# Substitutions in a nanobody designed against a UPF0235 protein

The target was UPF0235 protein SAMN05421760_101452, from Gammaproteobacteria.

Target sequence: MSFYQWRGDVLTLSCHIQPKSSRNEIVGLYDDSVKIRITAPPVDGKANAHLIKILAKLFGVSKSAVTITSGESGRKKVVRIEDPGKLPELLNIERT

Starting nanobody, numbered sequentially along the chain: EVQLVESGGGLVQAGGSLRLSCVASGINPRLDYVAWYRQPPGNERDWVATIVDDLLMYADSVKGRFTVSRDNAKNTLYLQMNSLEPEDTATYYCWDYDKKIWGQGTLVTVSS

A model of the two together, with the target as the first chain:
């Protein structure tokens, strides 16, 4: 199973989130997901808001272009990114 | 206009450490979305590490040995390189993704 999928210009990512970490880091691929460490605690939507900010910056889009479509209350999340302007080298994401 | 200048390279024995710096200067010297790349002799330029805001990413070959950091007050990107191996021998460059500029490079030679 791929950790990403394109539907037109929309990128969908499968993510595994580790909150309350000492630093923010894109760790790499883990169990067909992108493992992401974040410093934000997993309370009051802070982890989700922080994740959206990080991914928006990373992919070169506005925060409104990043949506958590599944797993808002869990560590496994599916994230939708509209028309990314940048693709990080670590993930080797290819347009199809 | 902005210029990026790397420093801190040199000759070091395997197992040693070096700290590289990349200083940005000019009108808009902020380092927001920046990376280290390296070019081994006779090879292509390879990605090493990226810092975006406070988000870090590392190539698998350097994880656990290299640490990227940034001092916004000094407009400086750092690369702390520990447990150096001969395979780390390369010219190291900084790259700014927003400004689309390279530094001049600093040579790191790791002897066995």
């Amino acid at each position: 199973m791929s950790f990403y999928q394109w539907r037109g210009d929309v990128l969908t990512l499968s993510c595994h989130i580790q909150p309350k970490s000492s630093r923010n880091e894109i760790v790499g691929l883990y169990d067909d997901s992108v493992k992401i460490r974040i410093t934000a605690p997993p309370v009051d939507g802070k982890a989700n808001a922080h994740l959206i900010k990080i991914l928006a910056k990373l992919f070169g889009v506005s925060k409104s272009a990043v949506t958590i479509t599944s797993g808002e209350s869990g560590r496994k999340k599916v994230v939708r990114i509209e028309d990314p302007g940048k693709l990080p080298e670590l993930l080797n994401i290819e347009r199809t | 206009e902005v210029q990026l200048v790397e420093s801190g390279g040199g000759l070091v024995q395997a197992g040693g450490s070096l700290r590289l710096s990349c200083v940005a200067s000019g009108i808009n010297p902020r380092l927001d979305y920046v990376a280290w790349y390296r070019q081994p002799p006779g090879n292509e330029r390879d990605w090493v590490a990226t810092i975006v805001d406070d988000l870090l990413m590392y190539a698998d070959s350097v994880k656990g040995r290299f640490t990227v950091s940034r001092d916004n007050a000094k407009n400086t990107l750092y690369l702390q390189m520990n447990s150096l191996e001969p395979e780390d021998t390369a010219t190291y460059y900084c790259w700014d993704y927003d400004k689309k500029i390279w530094g001049q490079g600093t040579l790191v030679t790791v002897s066995s």

Nothing was measured; all structures and effects on binding were predicted by a model.

## 1. Thr50 to Asn, Leu55 to Met, Tyr97 to Phe

Predicted binding after the binder substitutions Thr50 to Asn, Leu55 to Met and Tyr97 to Phe was greatly reduced. In CDR2, Leu55 had nestled among target Asn24, Glu25, Ile26, Ile54 and Leu58, while Thr50 had grazed target Glu89. Tyr97, in CDR3, had lain against that glutamate and hydrogen-bonded to it, and phenylalanine has no hydroxyl to offer. The candidate could not be placed reliably on the target, and no single substitution could be blamed.

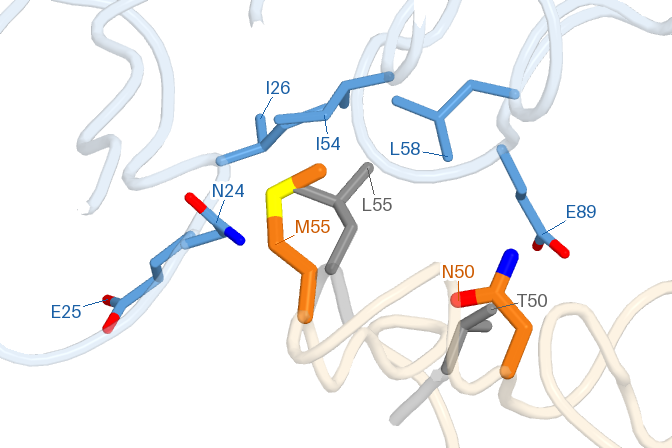
Leu55 to Met and Thr50 to Asn near target Ile26, Ile54, Leu58 and Glu89, with old side chains gray, new ones orange and target residues blue. These views use one predicted model apiece and draw its polar contacts as dashes; a bond that most other predictions lack is treated as absent in the text.

## 2. Met57 to Leu

If binder Met57 were changed to Leu, the model predicted, binding would be badly compromised. This CDR2 methionine had rested on a hydrophobic patch formed by target Ile26, Leu58 and Leu90. Leucine is also nonpolar but is shorter and branched, so shape may have mattered, although no dependable complex emerged to show how.

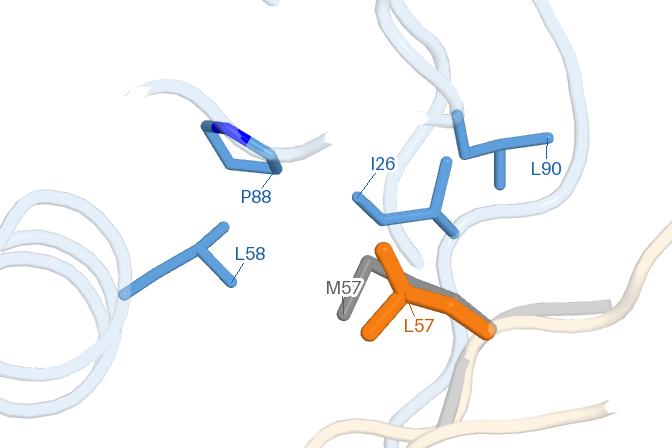
Met57 to Leu beside target Ile26, Leu58, Pro88 and Leu90.

## 3. Asp98 to Asn

When Asp98 to Asn was introduced into the starting nanobody, predicted binding improved. The CDR3 aspartate had formed a salt bridge with target Lys86, which the neutral amide only brushed, and binder Leu56 also lost contact with target Arg23. These losses did not explain the gain. Asn98 was carried forward.

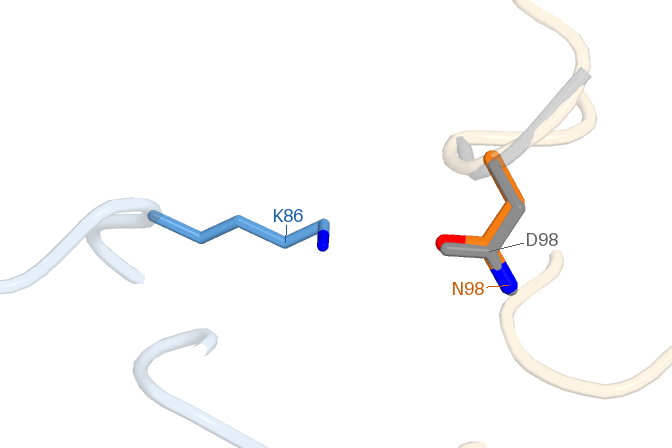
Asp98 to Asn beside target Lys86.

## 4. Val52 to Phe

Modelled binding after binder Val52 to Phe was reduced relative to the best design so far. The CDR2 valine had leaned on Lys57 in a target helix, and the larger ring reached the neighbouring Leu58 too. Binder Tyr33, however, gave up its contacts with target Leu58 and Lys86 and hydrogen-bonded to Glu89 instead. The phenylalanine may have crowded it out, at a cost that new contacts from binder Leu56 to target Arg23 and Glu25 did not repay.

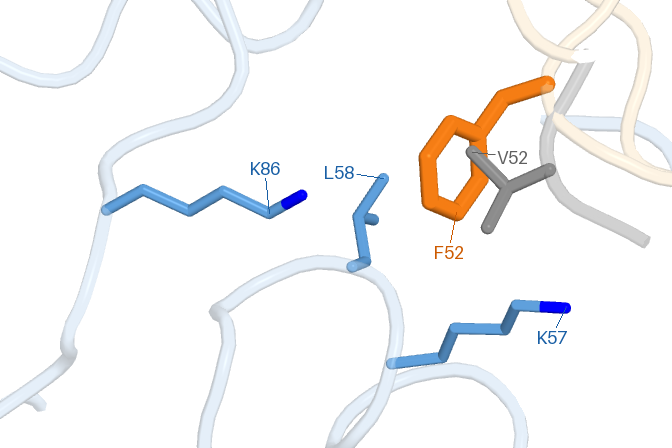
Val52 to Phe with target Lys57, Leu58 and Lys86.

## 5. Tyr33 to Arg, Val34 to Ala, Lys99 to Gly

If Tyr33 to Arg, Val34 to Ala and Lys99 to Gly were made in the binder, binding was expected to suffer severely. Only Tyr33, in CDR1, had engaged the target steadily, lying against Leu58 and Lys86 and hydrogen-bonding to the Leu58 backbone. Arginine would replace that ring with a positive charge near the target lysine. This was a plausible cause, but the substitutions came together and the new arrangement was uncertain.

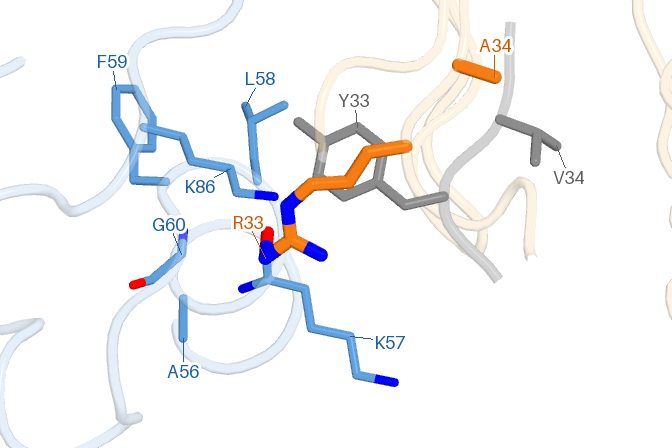
Tyr33 to Arg and Val34 to Ala near target Lys57, Leu58 and Lys86.

## 6. Asp54 to Glu, Leu55 to Ile, Met57 to Leu

When Asp54 to Glu, Leu55 to Ile and Met57 to Leu entered the best design so far, predicted binding declined steeply. The longer Glu54 lost the aspartate's hydrogen bond to target Asn24. Ile55, branched closer to the backbone, kept target Ile26 and Ile54 but lost Asn24, Glu25 and Leu58. Leu57 touched the same residues as methionine, yet had already fared badly alone, so the visible losses need not have been the whole cause.

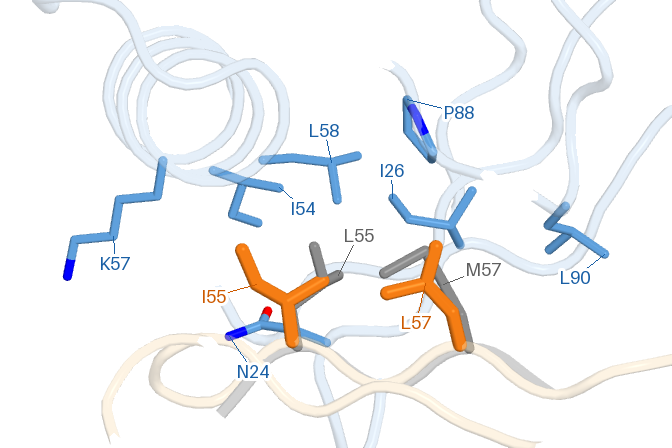
Leu55 to Ile and Met57 to Leu among target Asn24, Ile26, Ile54, Leu58 and Leu90.

## 7. Tyr33 to Asp

Computed binding after binder Tyr33 to Asp was sharply reduced, and the candidate found no convincing placement. An acid might seem suited to nearby target Lys86, but aspartate was probably too short to replace the ring's packing or the hydrogen bond to the backbone of target Leu58.

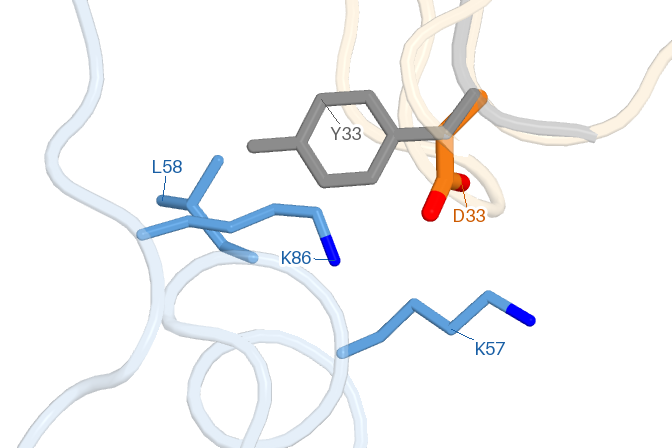
Tyr33 to Asp, laid onto the earlier design's pose, with target Lys57, Leu58 and Lys86.

## 8. Asp54 to Gly

If binder Asp54 were changed to Gly, binding was predicted to be much weaker. The hydrogen bond to target Asn24 disappeared, leaving only a glancing contact. Glycine may also have loosened CDR2 just ahead of Leu56, whose backbone paired with those of target Asn24 and Ile26.

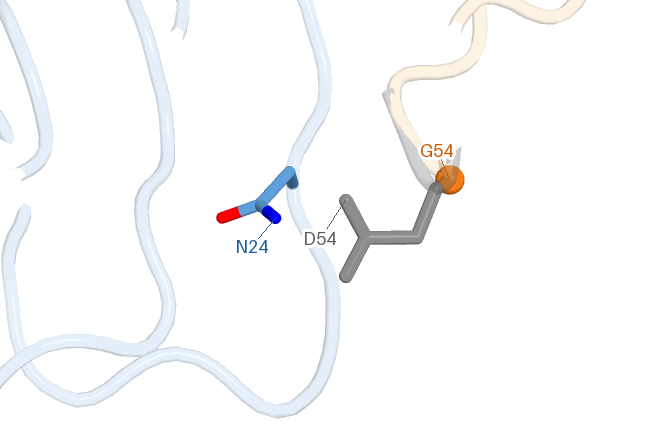
Asp54 to Gly beside target Asn24.

## 9. Tyr97 to Asp

When Tyr97 to Asp was introduced into the best design so far, predicted binding improved. By this stage the tyrosine only skimmed target Lys86 and Glu89. Aspartate formed both a salt bridge and a backbone hydrogen bond with Lys86, and binder Leu56 regained target Arg23. Trading an underused ring for a complementary charge apparently outweighed the approach of binder Lys100 to the same target lysine. Asp97 was kept alongside Asn98.

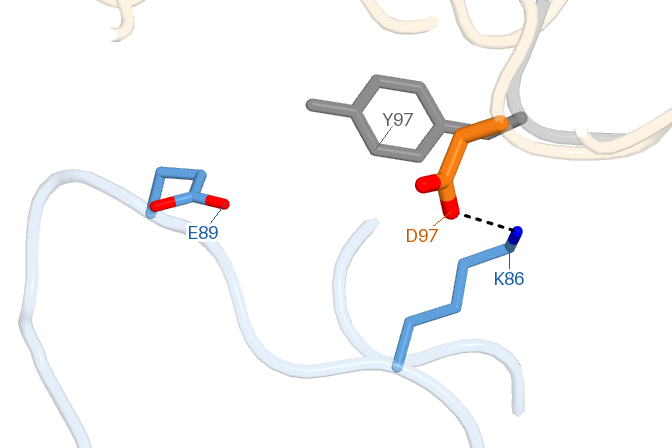
Tyr97 to Asp with target Lys86 and Glu89.

## 10. Tyr33 to Trp, Asp53 to Tyr, Leu55 to Tyr

Predicted binding after the binder substitutions Tyr33 to Trp, Asp53 to Tyr and Leu55 to Tyr was greatly reduced. Asp53, in CDR2, had formed a salt bridge with target Lys57, which tyrosine could not replace. The other two substitutions added bulk where the binder already fitted against target Leu58. Lost charge and crowding were both possible causes, with no trustworthy structure to distinguish them.

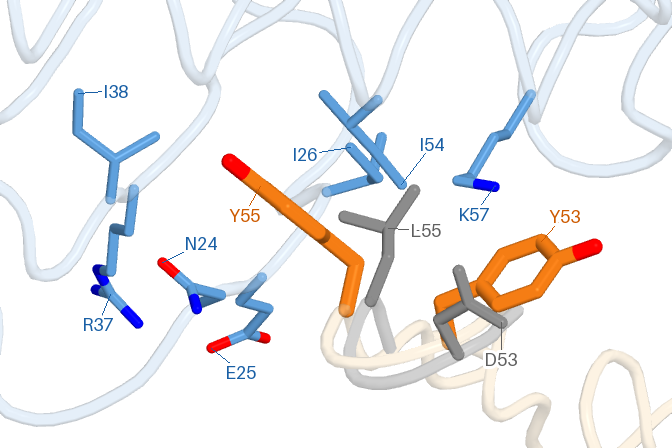
Leu55 to Tyr and Asp53 to Tyr near target Asn24, Ile26, Ile54 and Lys57.

## 11. Met57 to Gln

If Met57 to Gln were made in the best design so far, the model indicated, binding would be severely compromised. Glutamine has roughly methionine's length but would bring a polar amide to target Ile26, Leu58 and Leu90. This particular design may have been unable to spare the hydrophobic contact, although the new complex was too uncertain to confirm that.

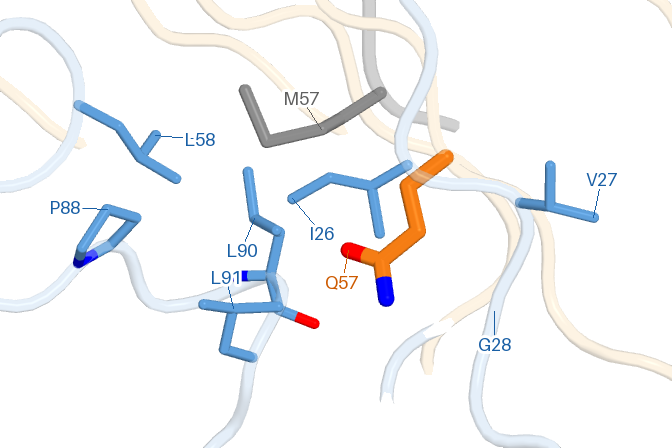
Met57 to Gln beside target Ile26, Leu58, Pro88 and Leu90.

## 12. Val52 to Ile, Leu55 to Met, Asp97 to Trp

When Val52 to Ile, Leu55 to Met and Asp97 to Trp were introduced into the binder, computed binding fell sharply. Tryptophan removed the charge that had paired with target Lys86, while the other substitutions reshaped side chains that had met target Lys57 and the surface around Ile26 and Ile54. No reliable binding geometry emerged, and the three effects could not be separated.

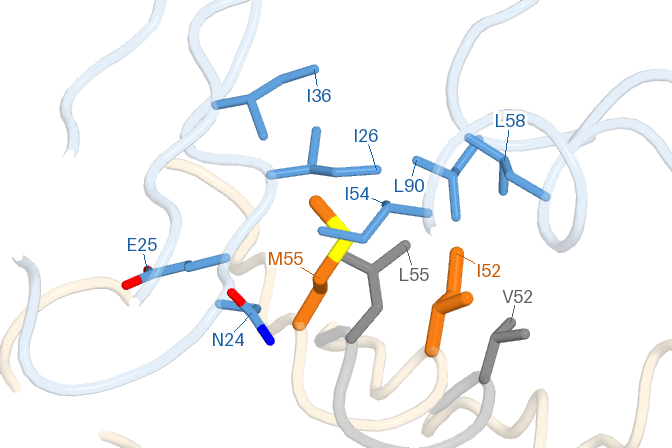
Leu55 to Met and Val52 to Ile near target Asn24, Ile26, Ile54 and Leu58.

## 13. Asp53 to Glu

Modelled binding after binder Asp53 to Glu was much reduced. Both acids lay against target Lys57 and formed a salt bridge with it, so the contacts offered no explanation. Preserving the charge was not enough here.

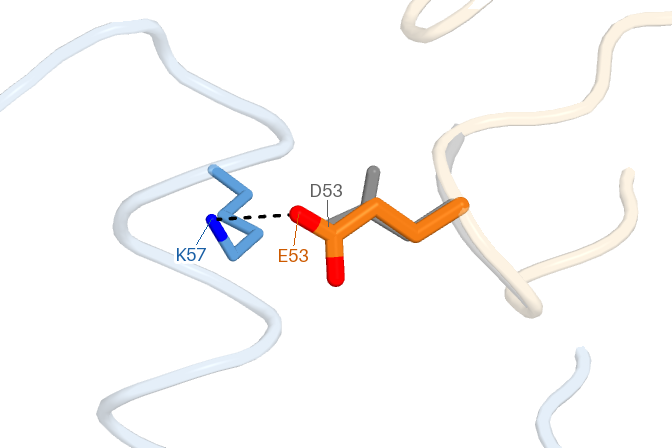
Asp53 to Glu beside target Lys57.

## 14. Arg30 to Thr, Val34 to Ala, Met57 to Gln

If Arg30 to Thr, Val34 to Ala and Met57 to Gln were made together in the binder, binding was predicted to improve. Neither CDR1 position, 30 or 34, touched the target steadily before or after, and Gln57 kept target Ile26 and Leu90 while losing Leu58. The contacts therefore did not account for the gain. Since Gln57 alone had fared very poorly, one or both CDR1 substitutions presumably acted indirectly, perhaps on how the loops sat. All three were carried forward.

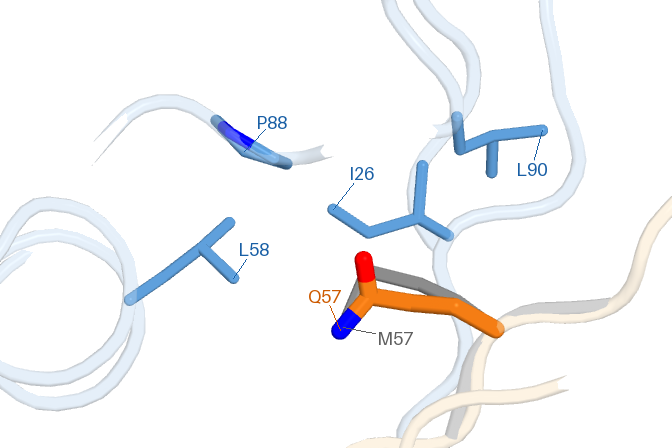
Met57 to Gln with target Ile26, Leu58, Pro88 and Leu90.

## 15. Asp32 to Gln, Leu56 to Ile, Asp97 to Asn

When Asp32 to Gln, Leu56 to Ile and Asp97 to Asn entered the best design so far, predicted binding dropped steeply, leaving no credible complex. Binder Asp32 had only grazed target Lys57. Leu56 had lain against target Arg23 and Glu25 while pairing its backbone with Asn24 and Ile26, a fit that isoleucine might have disturbed. Asn97 lacked the charge for the salt bridge to target Lys86, another possible cause.

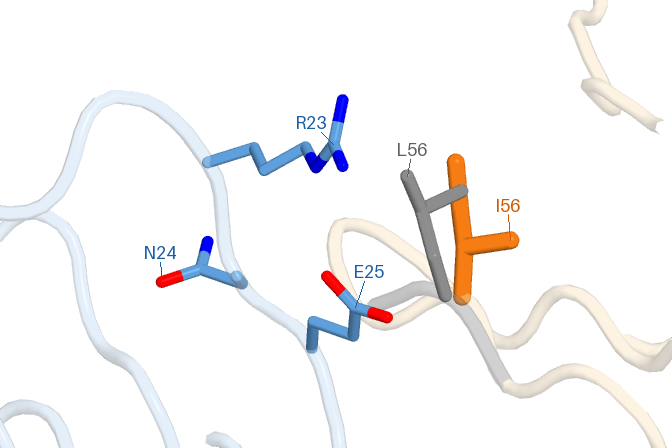
Leu56 to Ile, laid onto the earlier design's pose, with target Arg23, Asn24 and Glu25.

## 16. Asp32 to Ser, Tyr33 to Leu, Asn98 to Asp

Expected binding after the binder substitutions Asp32 to Ser, Tyr33 to Leu and Asn98 to Asp was greatly reduced, and the candidate's position was unresolved. Leucine's side chain could not hydrogen-bond to the backbone of target Leu58. Asn98 had by now gained a hydrogen bond to target Lys86, and its reversal undid an earlier improvement. Either seemed a likelier cause than losing the peripheral Asp32.

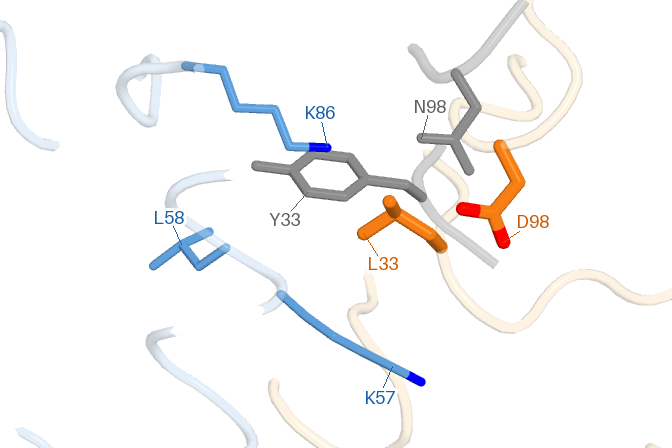
Tyr33 to Leu and Asn98 to Asp with target Lys57, Leu58 and Lys86.

## 17. Gln57 to Met, Asp97 to Tyr, Asn98 to Asp

If Gln57 to Met, Asp97 to Tyr and Asn98 to Asp were made in the binder, binding was predicted to be heavily compromised. These starting residues recovered their original contacts: Met57 with target Leu58, Tyr97 with target Glu89 and Asp98 with target Lys86. Meanwhile the salt bridge from position 97 vanished, and binder Leu56 lost target Arg23 and Glu25. The result suggested that the acid served better at 97 than at 98, without isolating that effect.

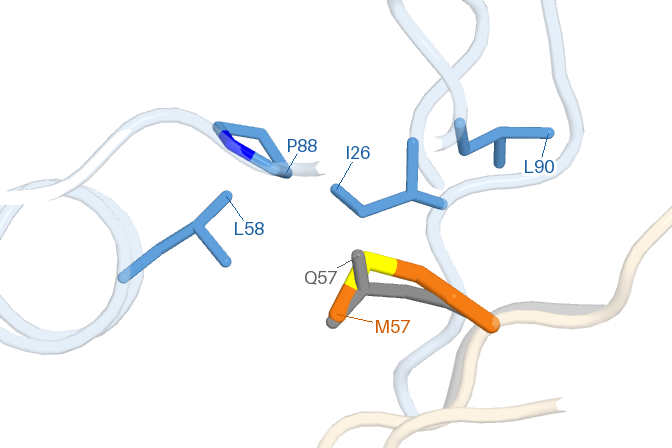
Gln57 to Met beside target Ile26, Leu58, Pro88 and Leu90.

## 18. Asp32 to Glu

When Asp32 to Glu was introduced into the best design so far, predicted binding held about steady. The aspartate had scarcely reached target Lys57 and the glutamate made no lasting contact, consistent with a position at the rim of the interface. Asp32 was retained.

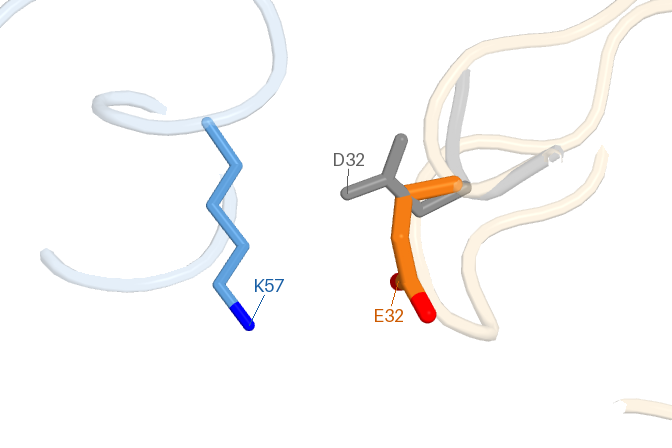
Asp32 to Glu near target Lys57.

## The resulting design and the target's preferences

Candidate 14 was the best overall, with far better predicted binding than the starting nanobody and a confidently modelled interface. It carried Arg30 to Thr, Val34 to Ala, Met57 to Gln, Tyr97 to Asp and Asp98 to Asn.

Final sequence: EVQLVESGGGLVQAGGSLRLSCVASGINPTLDYAAWYRQPPGNERDWVATIVDDLLQYADSVKGRFTVSRDNAKNTLYLQMNSLEPEDTATYYCWDDNKKIWGQGTLVTVSS

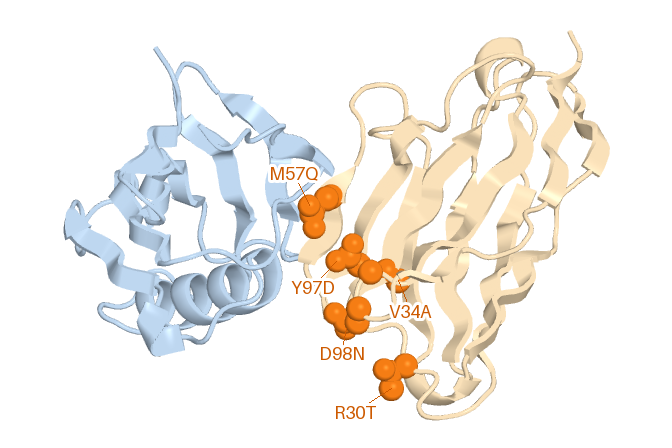
The whole final complex, with the target pale blue, the binder pale orange and side chains that differ from the start as orange spheres.

The predictions favored a closely fitted CDR2. Binder Leu55 covered the hydrophobic surface at target Ile26, Ile54 and Leu58, while binder Leu56 paired its backbone with target Asn24 and Ile26. Short acids suited binder positions 53 and 54, facing target Lys57 and Asn24 respectively, and the compact Val52 suited the space against the helix. At binder position 57, over target Ile26 and Leu90, methionine beat both single replacements, and glutamine was favored only in company with Thr30 and Ala34.

Around target Lys86, the predictions favored an acid at binder position 97, a neutral amide at 98 and a tyrosine at 33, which also hydrogen-bonded to the backbone of target Leu58. Framework residues, never varied, completed the interface: Tyr37 met target Glu89, Trp47 met target Glu89 and Leu90, and Lys63 bonded to the backbone of target Val27.

The changes to avoid, by these predictions, were an aromatic ring at binder position 52 and longer or shorter side chains at 53 and 54. Every candidate that replaced binder Tyr33 or Leu55 also fared far worse, although Leu55 was never changed alone. Within CDR2, even conservative substitutions could carry a large predicted cost.